# A minibinder on the strands and loops of an acyl carrier protein

The binder covers a patch of strands and loops on an acyl carrier protein from Clostridia, where acidic side chains lie among aromatic and aliphatic ones. It is a three-helix design of 70 residues that lays its first helix across this surface.

Target sequence: MTAKDLRDRIESLCTHVLFEYNEKECGVDPFNAKHFDVWCGDDFMEAHSIDEVMKTPFFDGKALEDIVDLLENVEGM

Starting binder: NREERRVRRSLEYLFRLVDLIEKNPETLDPRKDPLLKYIEKLEKDADEEVREKAREIKERIMKVWRAKNQ

Structure prediction before any mutation:
């Protein structure tokens, strides 16, 4: 799965995505194009664009687009 | 376990999403097949509380869709 595939899934279907990273449960909950909840373990942020979801260094200091190959047990609806 | 935690998180998301859909039916077009298929999977979960919540979510979604089609 590429960063583009993950971005497209989050942006286009309005379904949540679940995955593991660094042994933590994480995910993205889209509500509309300007509101996404992003969470990883006990960490949480509210993102207001798909670019913010993909590029903010939220995941242990790394951006989601940079860690796609390290995600495990990815599920999306 | 991971599956139970994921089901709980998915239900939380779905209830928040349904709340938004009820307030703004024009935002209603989640892709019917993936969303509805996931809800129907939860209606068959081993845990009765999960099944009940999935049925509630489905009924609320279908009610909005019926009202929109009138």
């Amino acid at each position: 799965m590429t960063a583009k595939d993950l971005r497209d899934r989050i942006e286009s279907l309005c379904t949540h995505v679940l995955f593991e990273y660094n042994e933590k449960e994480c995910g993205v909950d889209p509500f509309n194009a300007k509101h996404f909840d992003v969470w990883c373990g006990d960490d949480f942020m509210e993102a207001h664009s798909i670019d913010e979801v993909m590029k903010t260094p939220f995941f242990d200091g790394k951006a989601l687009e940079d860690i796609v190959d390290l995600l495990e047990n990815v599920e999306g609806m | 376990n991971r599956e139970e935690r994921r089901v709980r998180r998915s239900l939380e998301y779905l209830f928040r999403l349904v709340d938004l859909i009820e307030k703004n039916p024009e935002t209603l077009d989640p892709r019917k097949d993936p969303l509805l298929k996931y809800i129907e999977k939860l209606e068959k979960d081993a845990d009765e509380e999960v099944r009940e919540k999935a049925r509630e979510i489905k009924e609320r979604i279908m009610k909005v869709w019926r009202a929109k089609n009138q």

Every structure and every effect on binding described here comes from computation, with no experiment behind it. Each variant is made from the incumbent, the best design so far, and compared with it. Residues belong to the binder unless marked as the target's.

## Helix 1 and the neighboring loop

L20F+T27S+P34A ranks better than the start and becomes the incumbent. On helix 1, Phe20 keeps leucine's contact with target Phe31 and also reaches target Asn32. Ser27 in the loop grazes target Phe31, and Ala34 on helix 2 settles against target Cys14. Elsewhere, Arg16 gains a salt bridge to target Asp29, and Arg31 gains hydrogen bonds to the target backbone. No single substitution can take the credit.

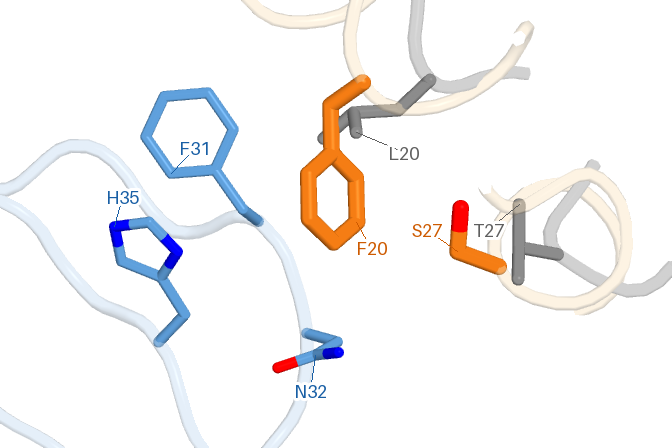
L20F and T27S near target Phe31 and Asn32, with old side chains gray, new ones orange and target residues blue. Throughout, dashed lines are the polar contacts of just the one model drawn; a bond that most other predictions lack is treated as absent in the text.

With R6E+R16G+L17M+Y38F, predicted affinity decreases sharply. Arg6 had paired with target Glu25 and Glu75, whereas Glu6 brings a like charge close to the latter. Gly16 gives up salt bridges to target Asp29 and Asp37. Met17 and Phe38 keep the old packing, so lost charge complementarity is the likelier cause.

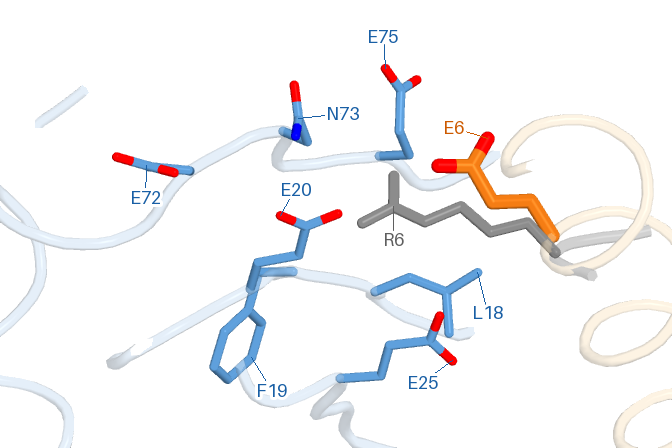
R6E beside target Leu18, Glu25 and Glu75.

R6F+F20H+L35H scores below the incumbent. Phe6 trades arginine's salt bridges for packing that extends to target Gly76 and Met77, and His20 hydrogen-bonds to target Asn32. His35 meets target Cys14, while Arg31 loses hold of target Leu13. Any of these changes could carry the cost.

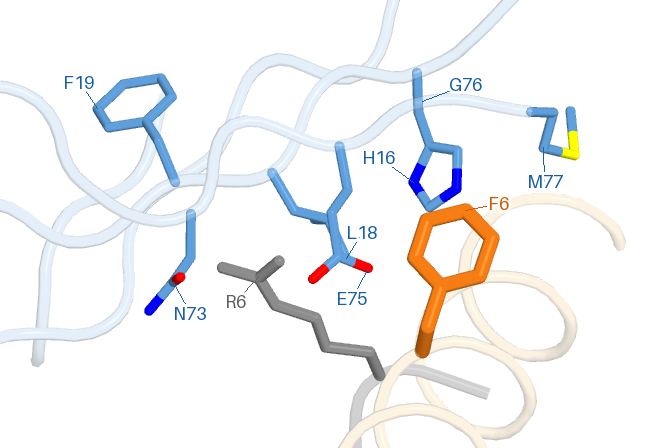
R6F among target Leu18, Glu75 and Met77.

## The center of helix 1 and its flanking arginines

R9Y+Y13W+E49D is expected to be a weaker binder. Trp13 reproduces tyrosine's contacts, and position 49 lies outside the interface. Tyr9 adds packing but cannot keep arginine's salt bridge to target Asp29, a plausible source of the decline.

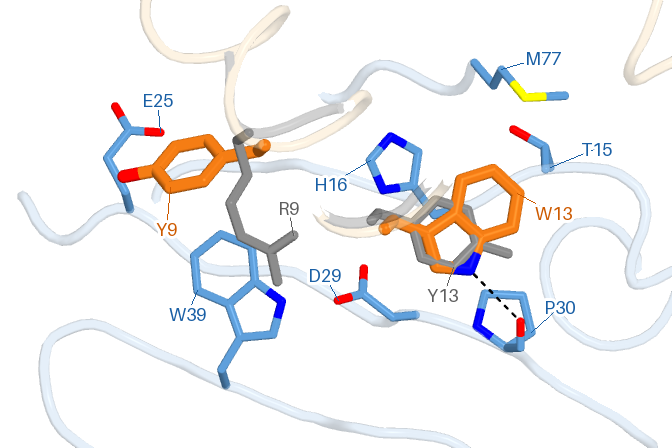
Y13W and R9Y near target His16, Asp29 and Trp39.

R2S+Y13D+Y38I ranks far worse. The complex cannot be modelled reliably, so its contacts are unknown. Tyr13 had covered a broad patch including target His16, Pro30 and Phe31. A short, charged aspartate probably suits that site poorly, especially beside target Asp29, though the other substitutions may contribute.

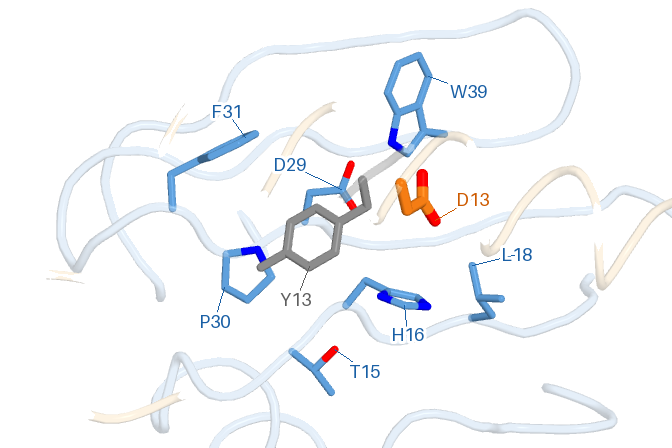
Y13D with target His16, Asp29 and Pro30.

Predicted affinity decreases for R2H+R9K+R16L. His2 replaces a salt bridge to target Glu20 with a hydrogen bond. Lys9 and Leu16 still touch target Trp39 and Phe31, respectively, but neither pairs with the target's aspartates. Packing alone seems a poor substitute for these charge pairs.

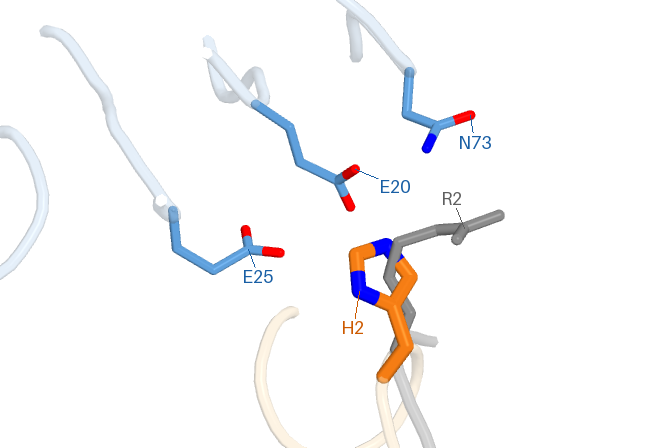
R2H near target Glu20, Glu25 and Asn73.

## The target's tail and the loop facing helix 2

R6F+F20H+Y38N scores above the incumbent and replaces it. Phe6 exchanges salt bridges for a bed formed by target His16, Leu18 and the tail from Glu75 to Met77. His20 adds hydrogen bonds to target Asn32 and the backbone of target Phe31. Asn38 retains tyrosine's contact with target Met77 and hydrogen-bonds to the backbone of target Cys14.

The same R6F+F20H pair lost ground alongside L35H. The reversal suggests that Asn38 helps, His35 hurts, or both.

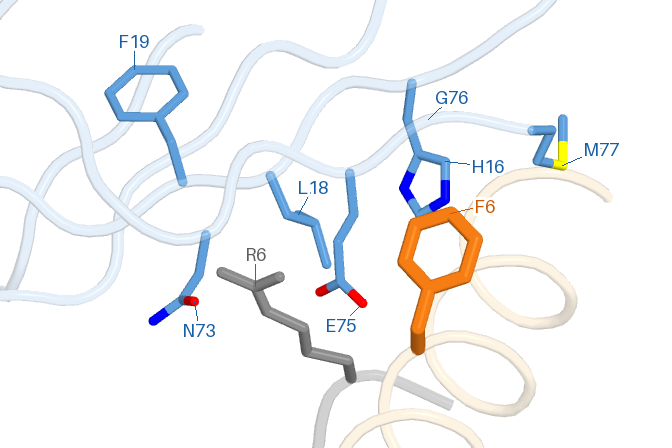
R6F against target His16, Leu18, Gly76 and Met77.

R2I+L14F+H20S ranks worse. Ile2 only brushes target Glu75, where arginine had packed, and Phe14 touches target Met77 as leucine did. Ser20 loses histidine's hydrogen bonds, perhaps because it is too short to span the gap.

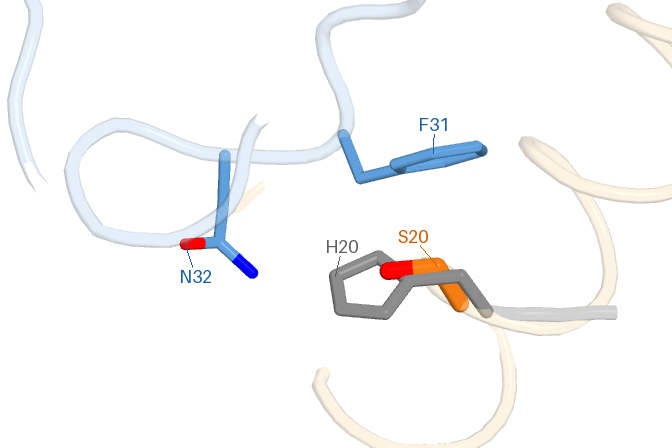
H20S beside target Phe31 and Asn32.

H20Y+R31H+L35V is expected to be a much weaker binder. Tyr20 keeps the hydrogen bond to target Asn32, but positions 20 and 31 both stop bonding to the backbone of target Phe31. The smaller Val35 hardly reaches target Cys14. Reach appears to matter along this edge.

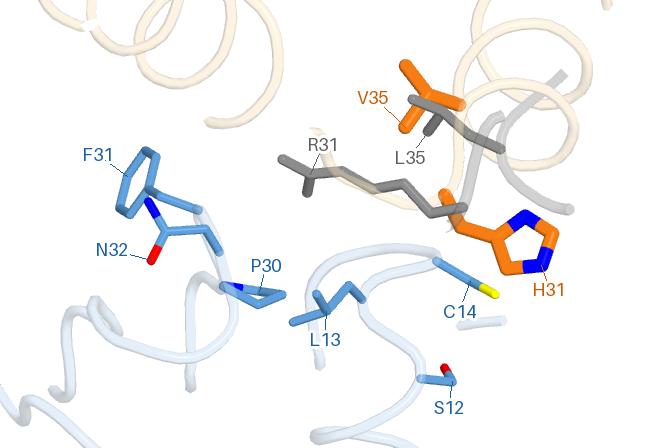
R31H and L35V near target Leu13, Cys14 and Phe31.

R5P+F6I+L14F brings a large decrease in predicted affinity. Pro5 removes a salt bridge to target Glu25 and, lacking a backbone NH, may disturb helix 1. Ile6 covers less than the ring did, losing target His16, Gly76 and Met77. Phe14 stays against target Met77.

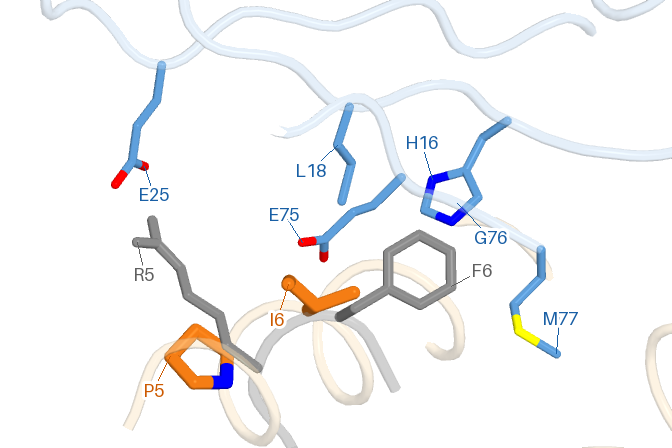
F6I and R5P with target Leu18, Glu25 and Glu75.

## The acidic strands and the turn into helix 2

E3R+R9D+K32Y+L35H scores far below the incumbent. Arg3 and Tyr32 make no lasting contact with the target. Asp9 still touches target Leu18 but brings negative charge to an acidic surface. His35 gains a hydrogen bond to the backbone of target Leu13, yet both variants containing it lose ground. Either Asp9 or His35 could be responsible.

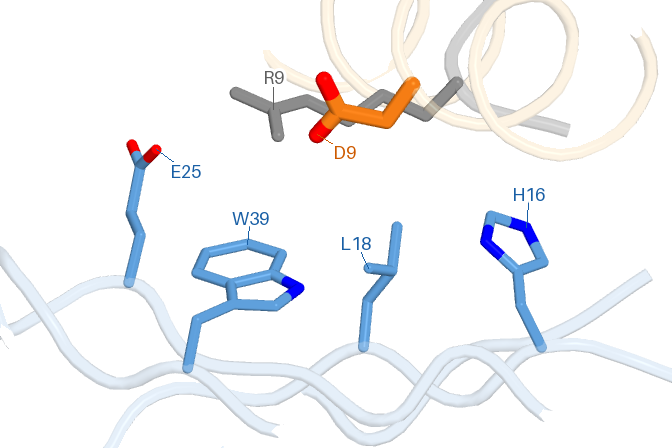
R9D near target Leu18, Glu25 and Trp39.

For P30G+K32Y+A46P+K68L, predicted affinity increases, and all four substitutions carry forward. These positions, in the loops and helices 2 and 3, have no steady target partner before or after. Arg31 gains packing against target Cys14, but the contacts do little to explain the result. An effect on the binder's own shape is possible.

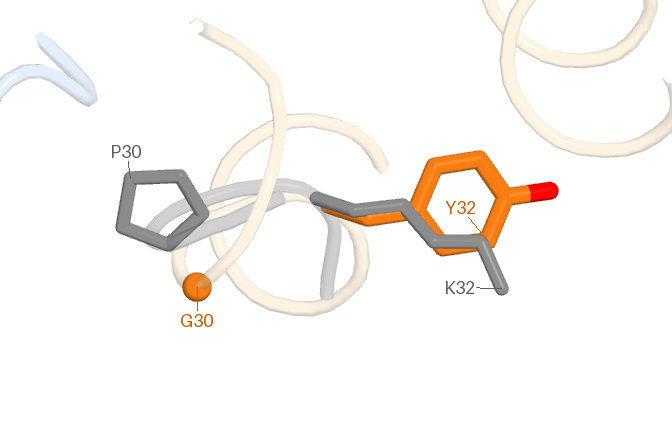
P30G and K32Y, with no target residue close enough to draw.

## The aromatic patch and its rim

R5P+Y13R+K41R ranks far worse. Arg13 forms a salt bridge to target Asp29 but surrenders tyrosine's packing against target Thr15, Pro30 and Met77, along with its backbone hydrogen bond. Pro5 again drops the link to target Glu25. A new hydrogen bond from Arg41 to the backbone of target Met77 evidently does not compensate.

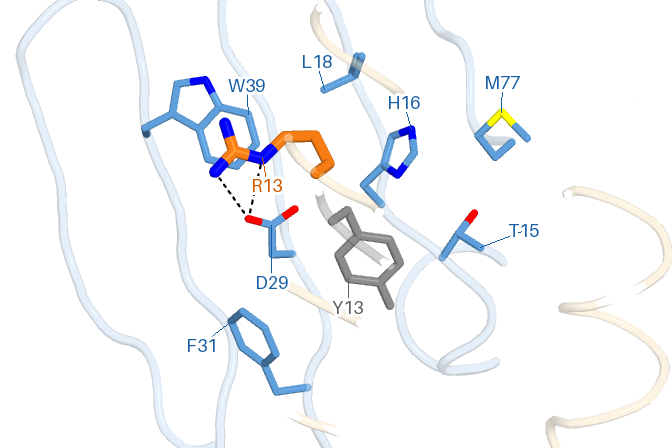
Y13R among target His16, Asp29 and Trp39.

Predicted affinity decreases steeply with R2A+F6Y+Y13L. No trustworthy binding arrangement emerges, so only the old contacts offer clues. Alanine cannot reproduce Arg2's salt bridge to target Glu75, Tyr6 adds a hydroxyl at a packed site, and Leu13 lacks tyrosine's ring and hydroxyl.

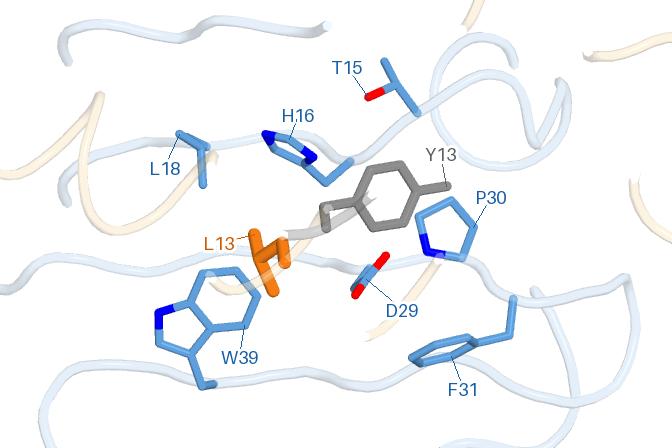
Y13L with target Thr15, His16 and Pro30.

L14F+R16Y+R31M also scores far below the incumbent. Phe14 keeps target Met77, and Tyr16 keeps target Phe31 but loses the salt bridge to target Asp29. Met31, whose side chain cannot donate hydrogen bonds, loses arginine's links to the target backbone and merely skims target Leu13 and Cys14. These polar losses probably contribute.

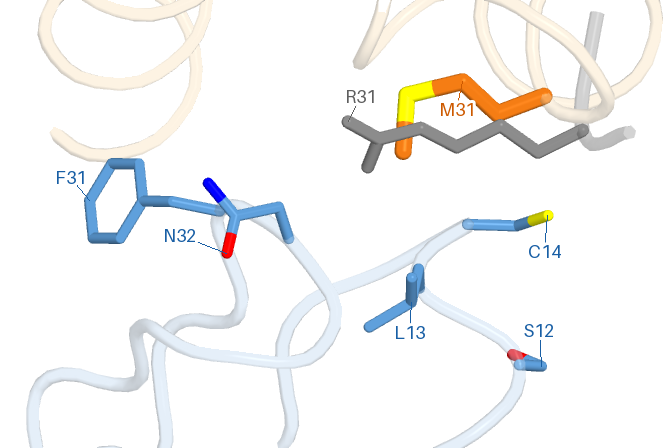
R31M near target Leu13, Cys14 and Phe31.

F6S+S10H+Y13L+N38V is expected to be a far weaker binder. The binder shifts on the target, and Ser6 retains none of the ring's contacts. Leu13 and Val38 lose hydrogen bonds to the backbone of target Pro30 and Cys14, respectively. His10 adds one to target Glu75, apparently too little to offset the losses.

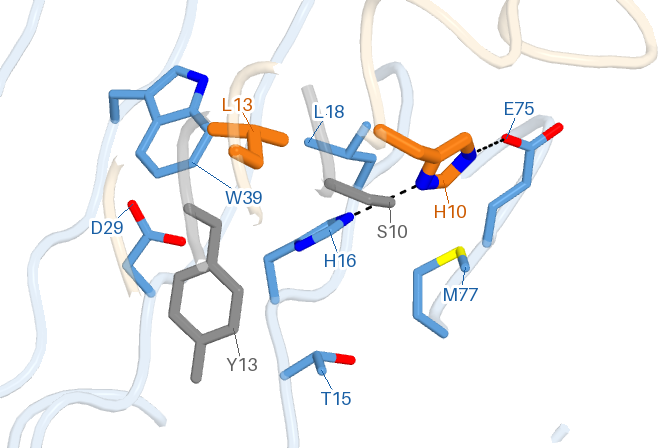
Y13L and S10H beside target His16, Trp39 and Glu75.

## The whole interface

The best design combines L20F+T27S+P34A, then R6F+F20H+Y38N, then P30G+K32Y+A46P+K68L. It ranks far better than the start, and its interface is predicted with confidence.

Final binder: NREERFVRRSLEYLFRLVDHIEKNPESLDGRYDALLKNIEKLEKDPDEEVREKAREIKERIMKVWRALNQ

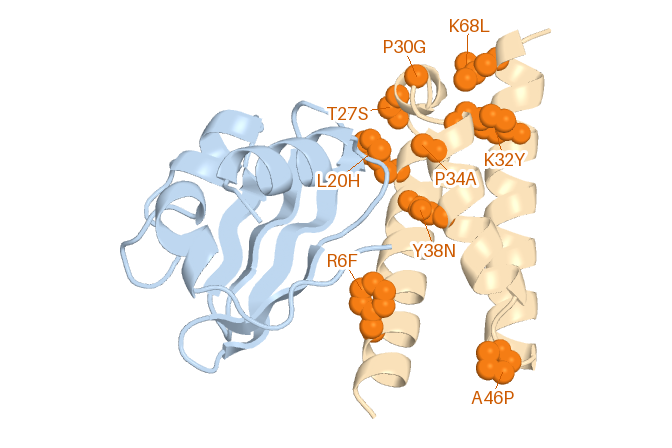
The final complex, with the target pale blue, the binder pale orange and side chains that differ from the start as orange spheres.

Because substitutions always came in groups, preferences at single positions are inferences. The predictions favor an aromatic core on helix 1: Phe6 across target Leu18 and the target's tail, at least when paired with Asn38, and Tyr13 against target His16, hydrogen-bonded to the backbone of target Pro30. Around that core, they favor arginines at 2, 5 and 16, facing target Glu75, Glu25 and Asp29, with another at 9. At the rim, they favor hydrogen-bonding side chains of suitable reach, namely His20, Arg31 and Asn38, with nonpolar Ala34 and Leu35 against target Cys14.

The predictions disfavor acidic residues at 6, 9 or 13, proline early in helix 1, loss of the rings at 6 and 13, and shorter or nonpolar replacements for the rim's hydrogen-bond donors.